# A helical minibinder against a LysR family regulatory protein

Target sequence: MRDINIKAIEYFESVARLGSVTKSAEELGVSPSAVSQQIRHLETQFGVKLFRREKRRLTLTQDGEILFQTAAQAFGALRNVRSAITRQRDLRNLIIRVSPSFGVRWLGPRIAGFLADNAEWNIRIDARAGKTVA

Starting binder sequence: SEELEEAVEELFDFLDNLEEQLEERVNPEYSEEEVDSTVDKLLAFAESILEDILDELGASSSERREARRRFRRMKRRIRRKVRRAYRRKLRRQ

Predicted structure:
């Protein structure tokens, strides 16, 4: 665990997600050469290549895909936590309270499509039975 | 049918709860365009659910017309009330 360079993995995640060292440098607030250096450092540390060039494109290797799945999930979760901590109420952060039957039959099956088209939204369904719970 | 009436009423209860949350959450940091766009996206989503209810539960032509007319009135009400709440909060800044 202590052998893992979190900064280098953050830079890798950004490049893999954005598909561009230049765009990642902008996102991270550093030079493109600093981004490239951290990725090379990570590849040396793991002993594998994480990117390859294909027809002027920067693409993930199989090892890069493995790392990216975990890195994207981890850094995505941290970004979500930051929103939760800030206490600012967002119009797109909704708690939808419906009956269990309505939630299961009508609302639930359609929420996934809505969120796929509206990625900045955070919707939680709070289905409530009557006053009695088991 | 009773099933159709119940599903439509639950949709309108959902819309009432949605209106209350939107009124509470609007604040001066949003532009009026951001507020209107957010409301319109949610109303379009709710409208698609209404149409699926009407289709899957076999609503008659008269039941469809009544449900759609009621939904249009609710859309106008929600837009008006959310915009009013937003403008009231702008004046308090």
């Amino acid at each position: 665990m202590r052998d893992i360079n979190i900064k280098a993995i953050e830079y890798f995640e950004s490049v893999a997600r954005l598909g561009s060292v230049t765009k990642s440098a902008e996102e991270l607030g550093v030079s493109p050469s600093a981004v490239s250096q951290q990725i090379r450092h990570l590849e040396t540390q793991f002993g594998v290549k994480l990117f390859r060039r294909e027809k002027r494109r920067l693409t993930l290797t199989q090892d890069g895909e493995i790392l990216f799945q975990t890195a994207a999930q981890a850094f995505g979760a941290l970004r979500n936590v930051r929103s939760a901590i800030t206490r600012q109420r967002d119009l797109r952060n909704l708690i939808i309270r419906v009956s269990p039957s309505f939630g299961v039959r009508w609302l639930g099956p359609r929420i996934a499509g809505f969120l796929a088209d509206n990625a900045e939204w955070n919707i939680r369904i709070d289905a409530r039975a009557g006053k009695t719970v088991a | 049918s009773e099933e159709l009436e119940e599903a439509v009423e639950e949709l309108f209860d959902f819309l009432d709860n949605l209106e209350e949350q939107l009124e509470e959450r609007v604040n001066p940091e949003y532009s009026e365009e951001e507020v209107d766009s957010t409301v319109d996206k949610l109303l379009a989503f709710a409208e698609s659910i209404l149409e699926d209810i009407l289709d899957e539960l076999g609503a008659s032509s008269s039941e469809r017309r009544e449900a759609r007319r009621r939904f249009r009135r609710m859309k106008r009400r929600i837009r008006r009330k959310v915009r009013r709440a937003y403008r009231r909060k702008l004046r308090r800044q």

The target is a regulatory helix-turn-helix protein of the LysR family from Alphaproteobacteria, and the binder has 93 residues. The site comprises a target loop around L91, a strand from N93 to V98, a helical surface that includes F102, W106, L107, R110, I111 and F114, and the nearby N118 and W121. Binder helix 1 follows the strand and reaches F102, while helix 2 lies against the helical surface and W121.

Every structure and binding outcome described here is a computational prediction, not a measurement. Each candidate is made from the best design so far and compared with it, and its replacements are kept only if it does better.

1. E29R/F45Y changes a binder loop residue that only grazes target Q88 and a helix 2 residue that rests against target L107, R110, I111 and F114. Predicted binding is reduced. R29 finds no lasting partner, while Y45 keeps the old neighbors and adds a hydrogen bond to the L107 backbone. Placing a hydroxyl in this largely nonpolar patch may be costly, but the paired replacements leave the cause open.

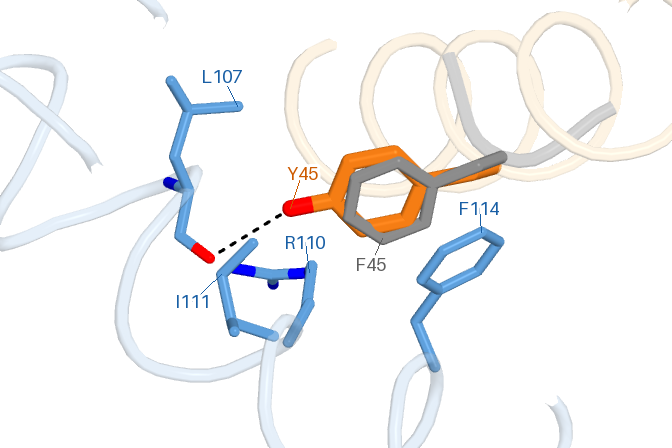
F45Y is shown with target L107, R110, I111 and F114, with the old side chain in gray, the new one in orange and target residues in blue. Each close-up shows one of several predicted models, with close polar atoms joined by dashes; the text goes by what most predictions agree on, which may be fewer bonds.

2. In E24V/F45S, the replaced residues are a helix 1 glutamate that forms a salt bridge with target R89 and the same phenylalanine. The modelled interface deteriorates. V24 makes no persistent contact, and S45 retains only F114 of its former partners, while hydrogen bonding to target N118. The lost charge pair and the lost nonpolar surface could each contribute.

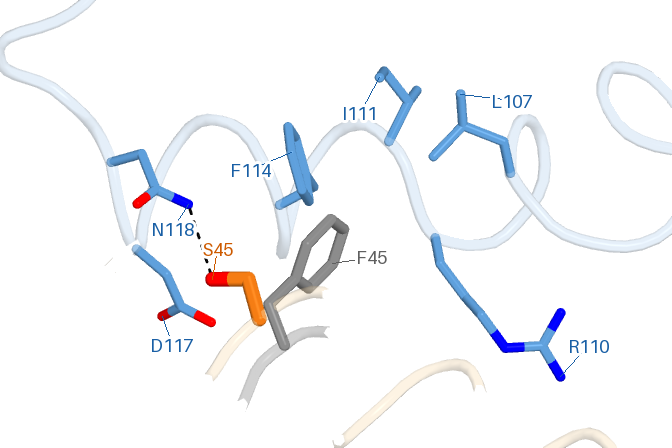
F45S appears with target L107, R110, I111, F114, D117 and N118.

3. V26A shortens a binder loop residue that leans on target L91. Predicted binding is essentially unchanged. The alanine hardly reaches L91, which suggests that the valine contact is dispensable, perhaps because binder L22, R25, Y30 and T38 also surround that leucine.

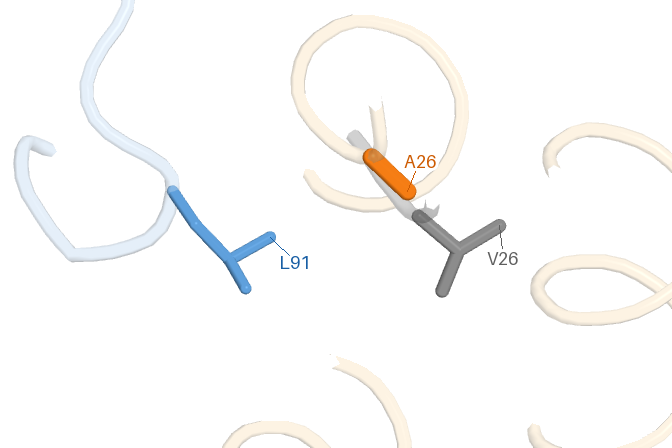
V26A is drawn beside target L91.

4. L11H replaces a helix 1 leucine that touches target F102. This is predicted to boost binding, and the candidate becomes the best design so far. H11 still meets F102, and along the same binder helix E10 gains a hydrogen bond to target S101, F14 reaches F102, and N17 bonds to the backbone of target R97. The flat, polar imidazole may suit the aromatic neighbor and let helix 1 settle more closely along the site.

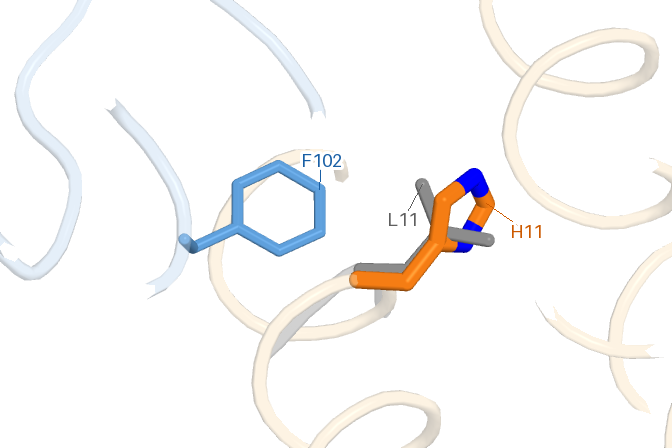
L11H is shown next to target F102.

5. V35L/K41N alters two helix 2 residues: V35 has only marginal contact with target L91, while K41 lies against target F114 and W121 and hydrogen bonds to N118. The calculation finds little difference, and neither replacement is kept. L35 remains marginal, and N41 preserves the N118 bond but leaves the aromatic rings. The lysine's long chain therefore seems expendable, at least in this pairing.

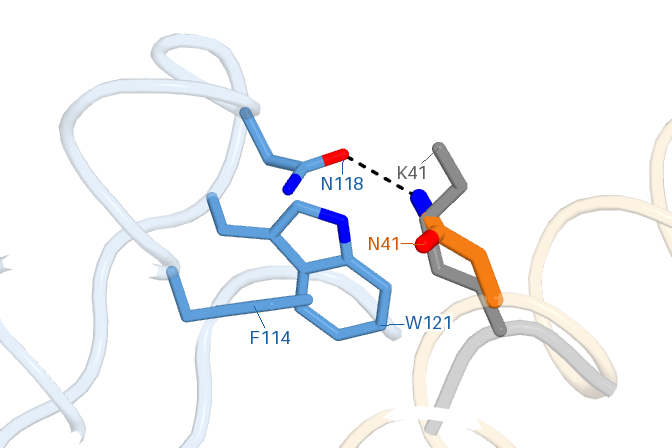
K41N appears with target F114, N118 and W121.

6. F45M puts a flexible side chain in place of the binder ring that spans target L107, R110, I111 and F114. Predicted binding is greatly reduced. M45 holds only I111 and F114, and although binder I49 picks up L107 and R110, binder F14 loses target V98 and F102, and E10 loses its bond to S101. The rigid ring probably both fills the patch and helps position the two binder helices, which nonpolar character alone cannot do.

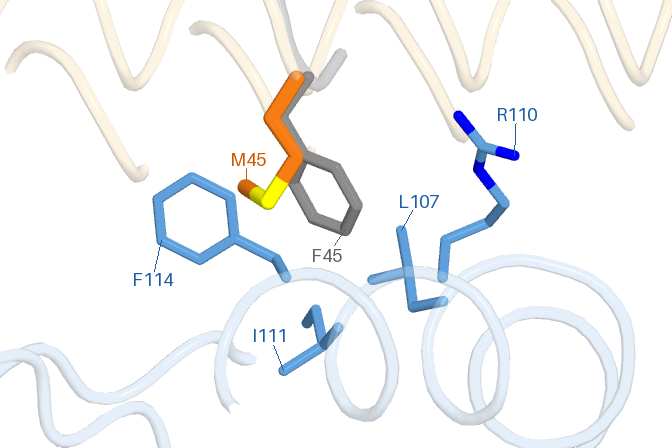
F45M is drawn among target L107, R110, I111 and F114.

7. R25H/F45M combines that methionine with a replacement of binder R25, which contacts target L91 and L94 and hydrogen bonds to the N93 backbone. The candidate is disfavored by the calculation. H25 keeps the N93 bond, adds one to the backbone of target D90, and trades L94 for R89 and D90. M45 again lacks L107 and R110. The penalty is smaller than for F45M alone, so the histidine may partly compensate through the target loop.

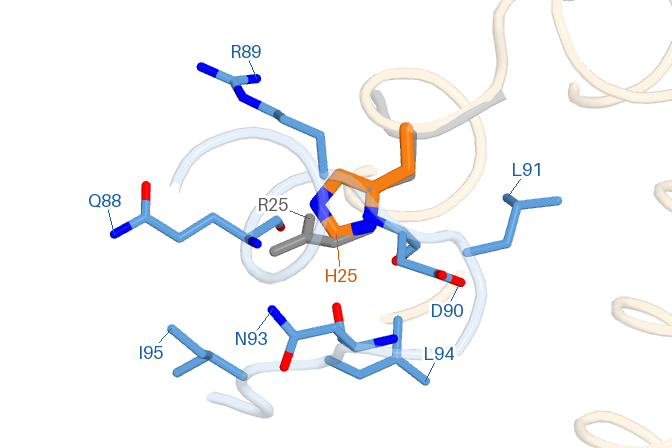
R25H is shown with target Q88, R89, D90, L91, N93, L94 and I95.

8. F45Y, now on its own, adds a hydroxyl to the binder ring lying against target L107, R110, I111 and F114. The replacement is predicted to diminish binding. Y45 retains all these neighbors and hydrogen bonds to the R110 and I111 backbone, while binder E56 loses a salt bridge with target R105. The local contacts do not explain the decline. Possibly the new bonds fail to repay the cost of removing water from the hydroxyl, since backbone groups in a helix are usually already paired.

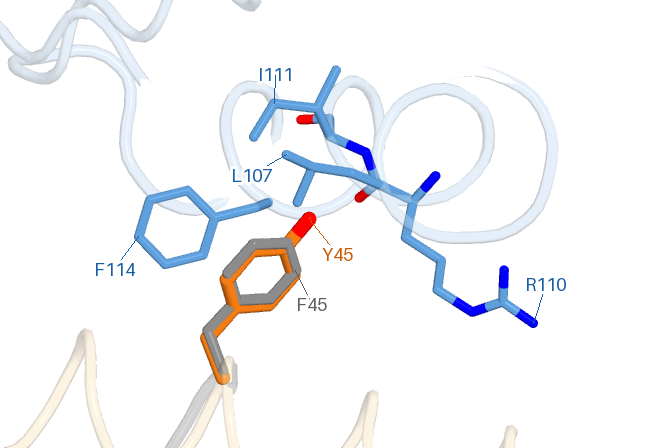
F45Y appears amid target L107, R110, I111 and F114.

9. F14N/F45Y changes both that ring and binder F14, which bridges target I96 and V98 in the strand and F102 and L107 in the helical surface. The modelled interface deteriorates sharply. N14 touches only V98, Y45 lacks L107, and binder N17 loses its hold on target R97. Because the decline exceeds that for F45Y alone, F14 probably supplies nonpolar coverage that a small amide cannot.

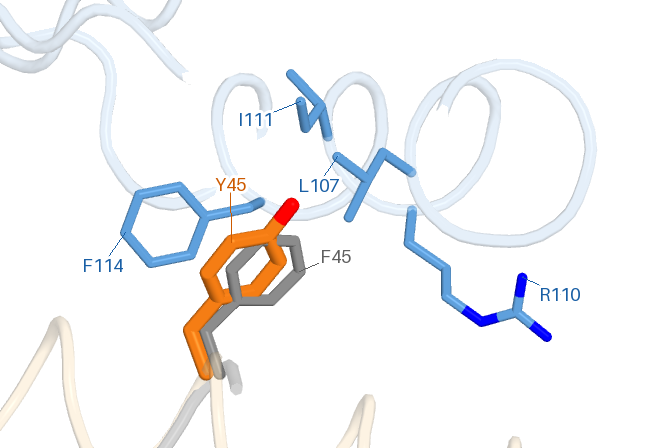
F45Y is drawn with target L107, R110, I111 and F114.

10. K41L/F45I introduces branched aliphatic residues into helix 2, where K41 engages target F114, N118 and W121, and F45 covers L107, R110, I111 and F114. The calculation strongly disfavors the pair. Each new side chain reaches only F114, and binder F14 again loses target V98 and F102. The resemblance to F45M points toward the missing ring, although the lost hydrogen bond to N118 may also matter.

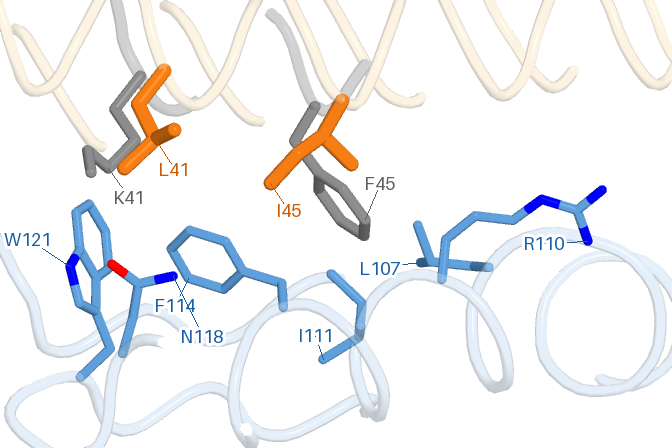
F45I and K41L are shown with target L107, R110, I111, F114, N118 and W121.

11. D52M replaces a helix 2 aspartate that sits against target R110 and forms a salt bridge with it. Predicted binding is reduced. M52 touches both R110 and target W106 but cannot pair with the arginine's charge, and helix 1 loses hydrogen bonds to target S101 and R97. Charge complementarity appears to be worth more here than added nonpolar contact.

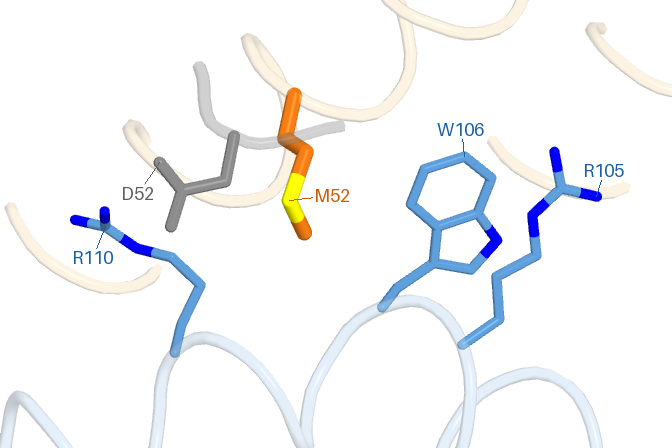
D52M appears near target R105, W106 and R110.

12. E10G removes a helix 1 side chain that hydrogen bonds to target S99 and S101 and contacts F102. The modelled interface is about as good as before, so E10 stays. G10 scarcely meets F102, but binder E6 takes over the bond to S101 and binder A7 reaches target W106. These substitute contacts may account for the tolerance.

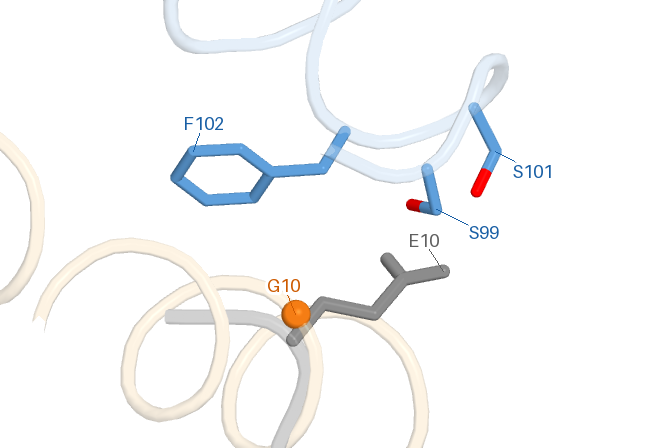
E10G is drawn with target S99, S101 and F102.

13. R25Y/Y30W changes two binder residues beside the target loop. R25 contacts target L91 and L94 and bonds to the N93 backbone, while Y30 rests on D90 and L91 and bonds to the backbone of R89 and L91. The pair is predicted to diminish binding. Y25 keeps only L94, and W30 touches D90, L91 and R92. Neither retains its backbone hydrogen bonding, and binder Q21 loses its bond to target I95. The larger rings seem unable to reproduce this polar network, though their effects cannot be separated.

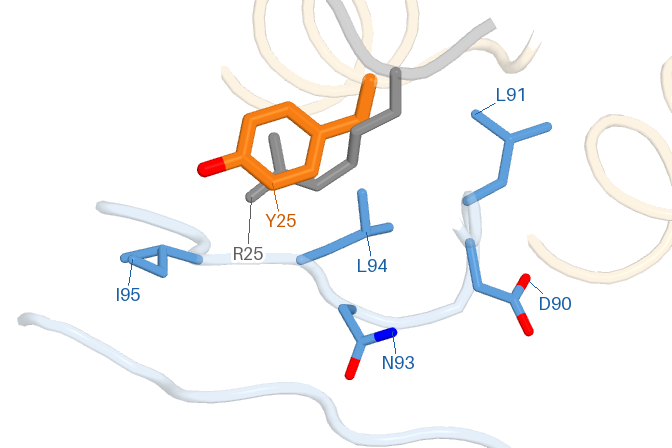
R25Y is shown with target D90, L91, N93, L94 and I95.

14. R25K exchanges one basic residue for another at the binder position that meets target L91, L94 and the N93 backbone. Predicted binding is about the same, and the arginine is retained. K25 preserves these contacts, although binder Y30 loses its bond to the L91 backbone. A long chain ending in a hydrogen bond donor appears sufficient.

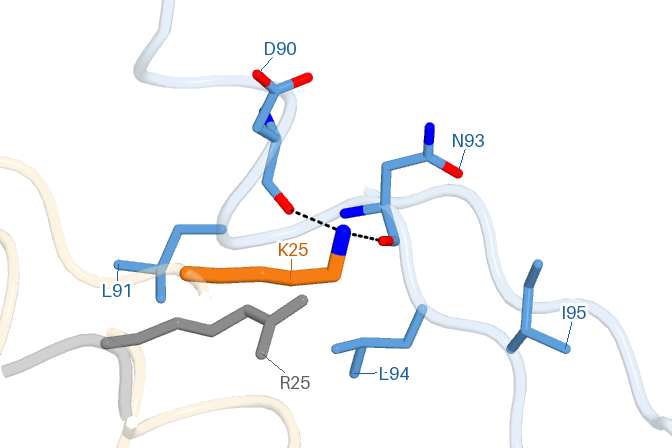
R25K appears alongside target D90, L91, N93, L94 and I95.

15. N17S/T38A shortens a residue in each binder helix. N17 touches target R97 and bonds to its backbone, while T38 lies against target L91 and W121 and bonds to R92. The modelled interface improves, making this the best design so far. S17 keeps the backbone bond, and A38 keeps L91 and W121 while giving up the R92 bond. Binder Q21 gains contact with target I96, and binder K41 fits more closely against N118. Smaller side chains may permit a snugger approach, but neither replacement can be credited alone.

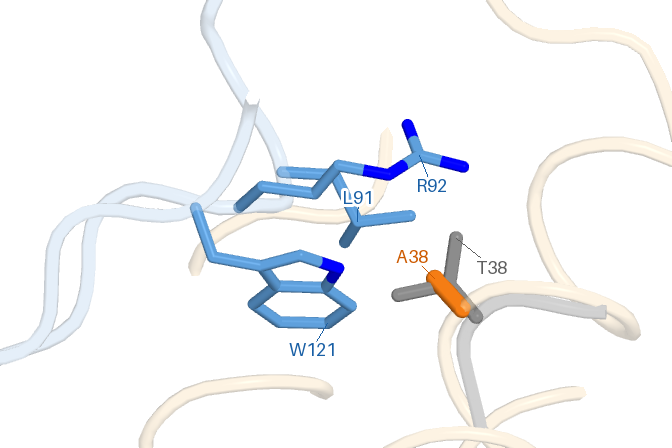
T38A is drawn with target L91, R92 and W121.

16. H11L/Y30L restores the original leucine beside target F102 and replaces the binder tyrosine that contacts D90 and L91 and bonds to the R89 and L91 backbone. The combination is disfavored by the calculation. L11 still meets F102, but L30 touches only L91 and has no side-chain group for hydrogen bonding. Undoing the earlier gain at position 11 and loosening the hold on the target loop may both contribute.

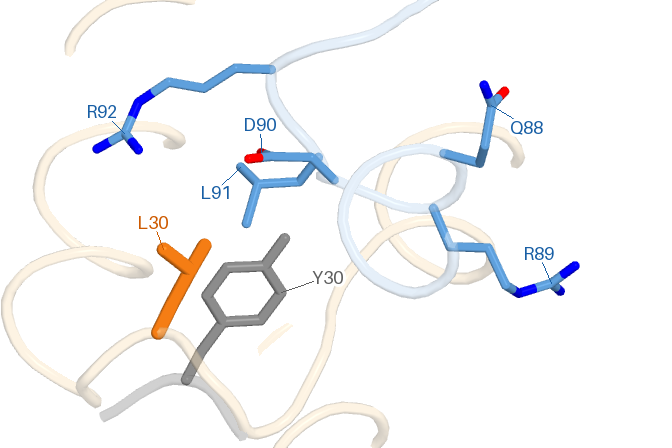
Y30L is shown with target Q88, R89, D90, L91 and R92.

The best design overall is candidate 15, which carries L11H/N17S/T38A. Its interface is modelled with confidence, and its predicted binding is greatly improved over the start.

Final binder sequence: SEELEEAVEEHFDFLDSLEEQLEERVNPEYSEEEVDSAVDKLLAFAESILEDILDELGASSSERREARRRFRRMKRRIRRKVRRAYRRKLRRQ

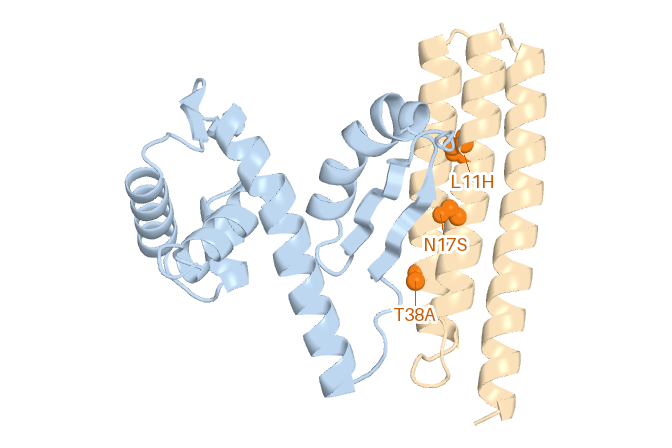
The whole final complex is shown with the target in pale blue, the binder in pale orange and the side chains that differ from the start as orange spheres.

The predictions favor a binder built around two phenylalanines. Binder F45 covers target L107, R110, I111 and F114, and every candidate that replaces it fares worse, with tyrosine and methionine each disfavored alone. Binder F14 spans target I96, V98, F102 and L107, and its importance is inferred from a paired replacement. Around these, the calculation prefers histidine to leucine at binder position 11, beside target F102, and aspartate to methionine at position 52, opposite target R110.

Along the target strand and loop, the favored design offers hydrogen bonds to the backbone from binder S17, Q21, R25 and Y30. Lysine serves about as well at position 25, and the small S17 and A38 are favored as a pair. Binder positions 10 and 26 tolerate smaller residues, and positions 35 and 41 accept leucine and asparagine together. The predictions argue against shrinking or hydroxylating the ring at position 45, removing the charge at 52, or giving up the backbone bonds to the target loop, even when a replacement brings new contacts of its own.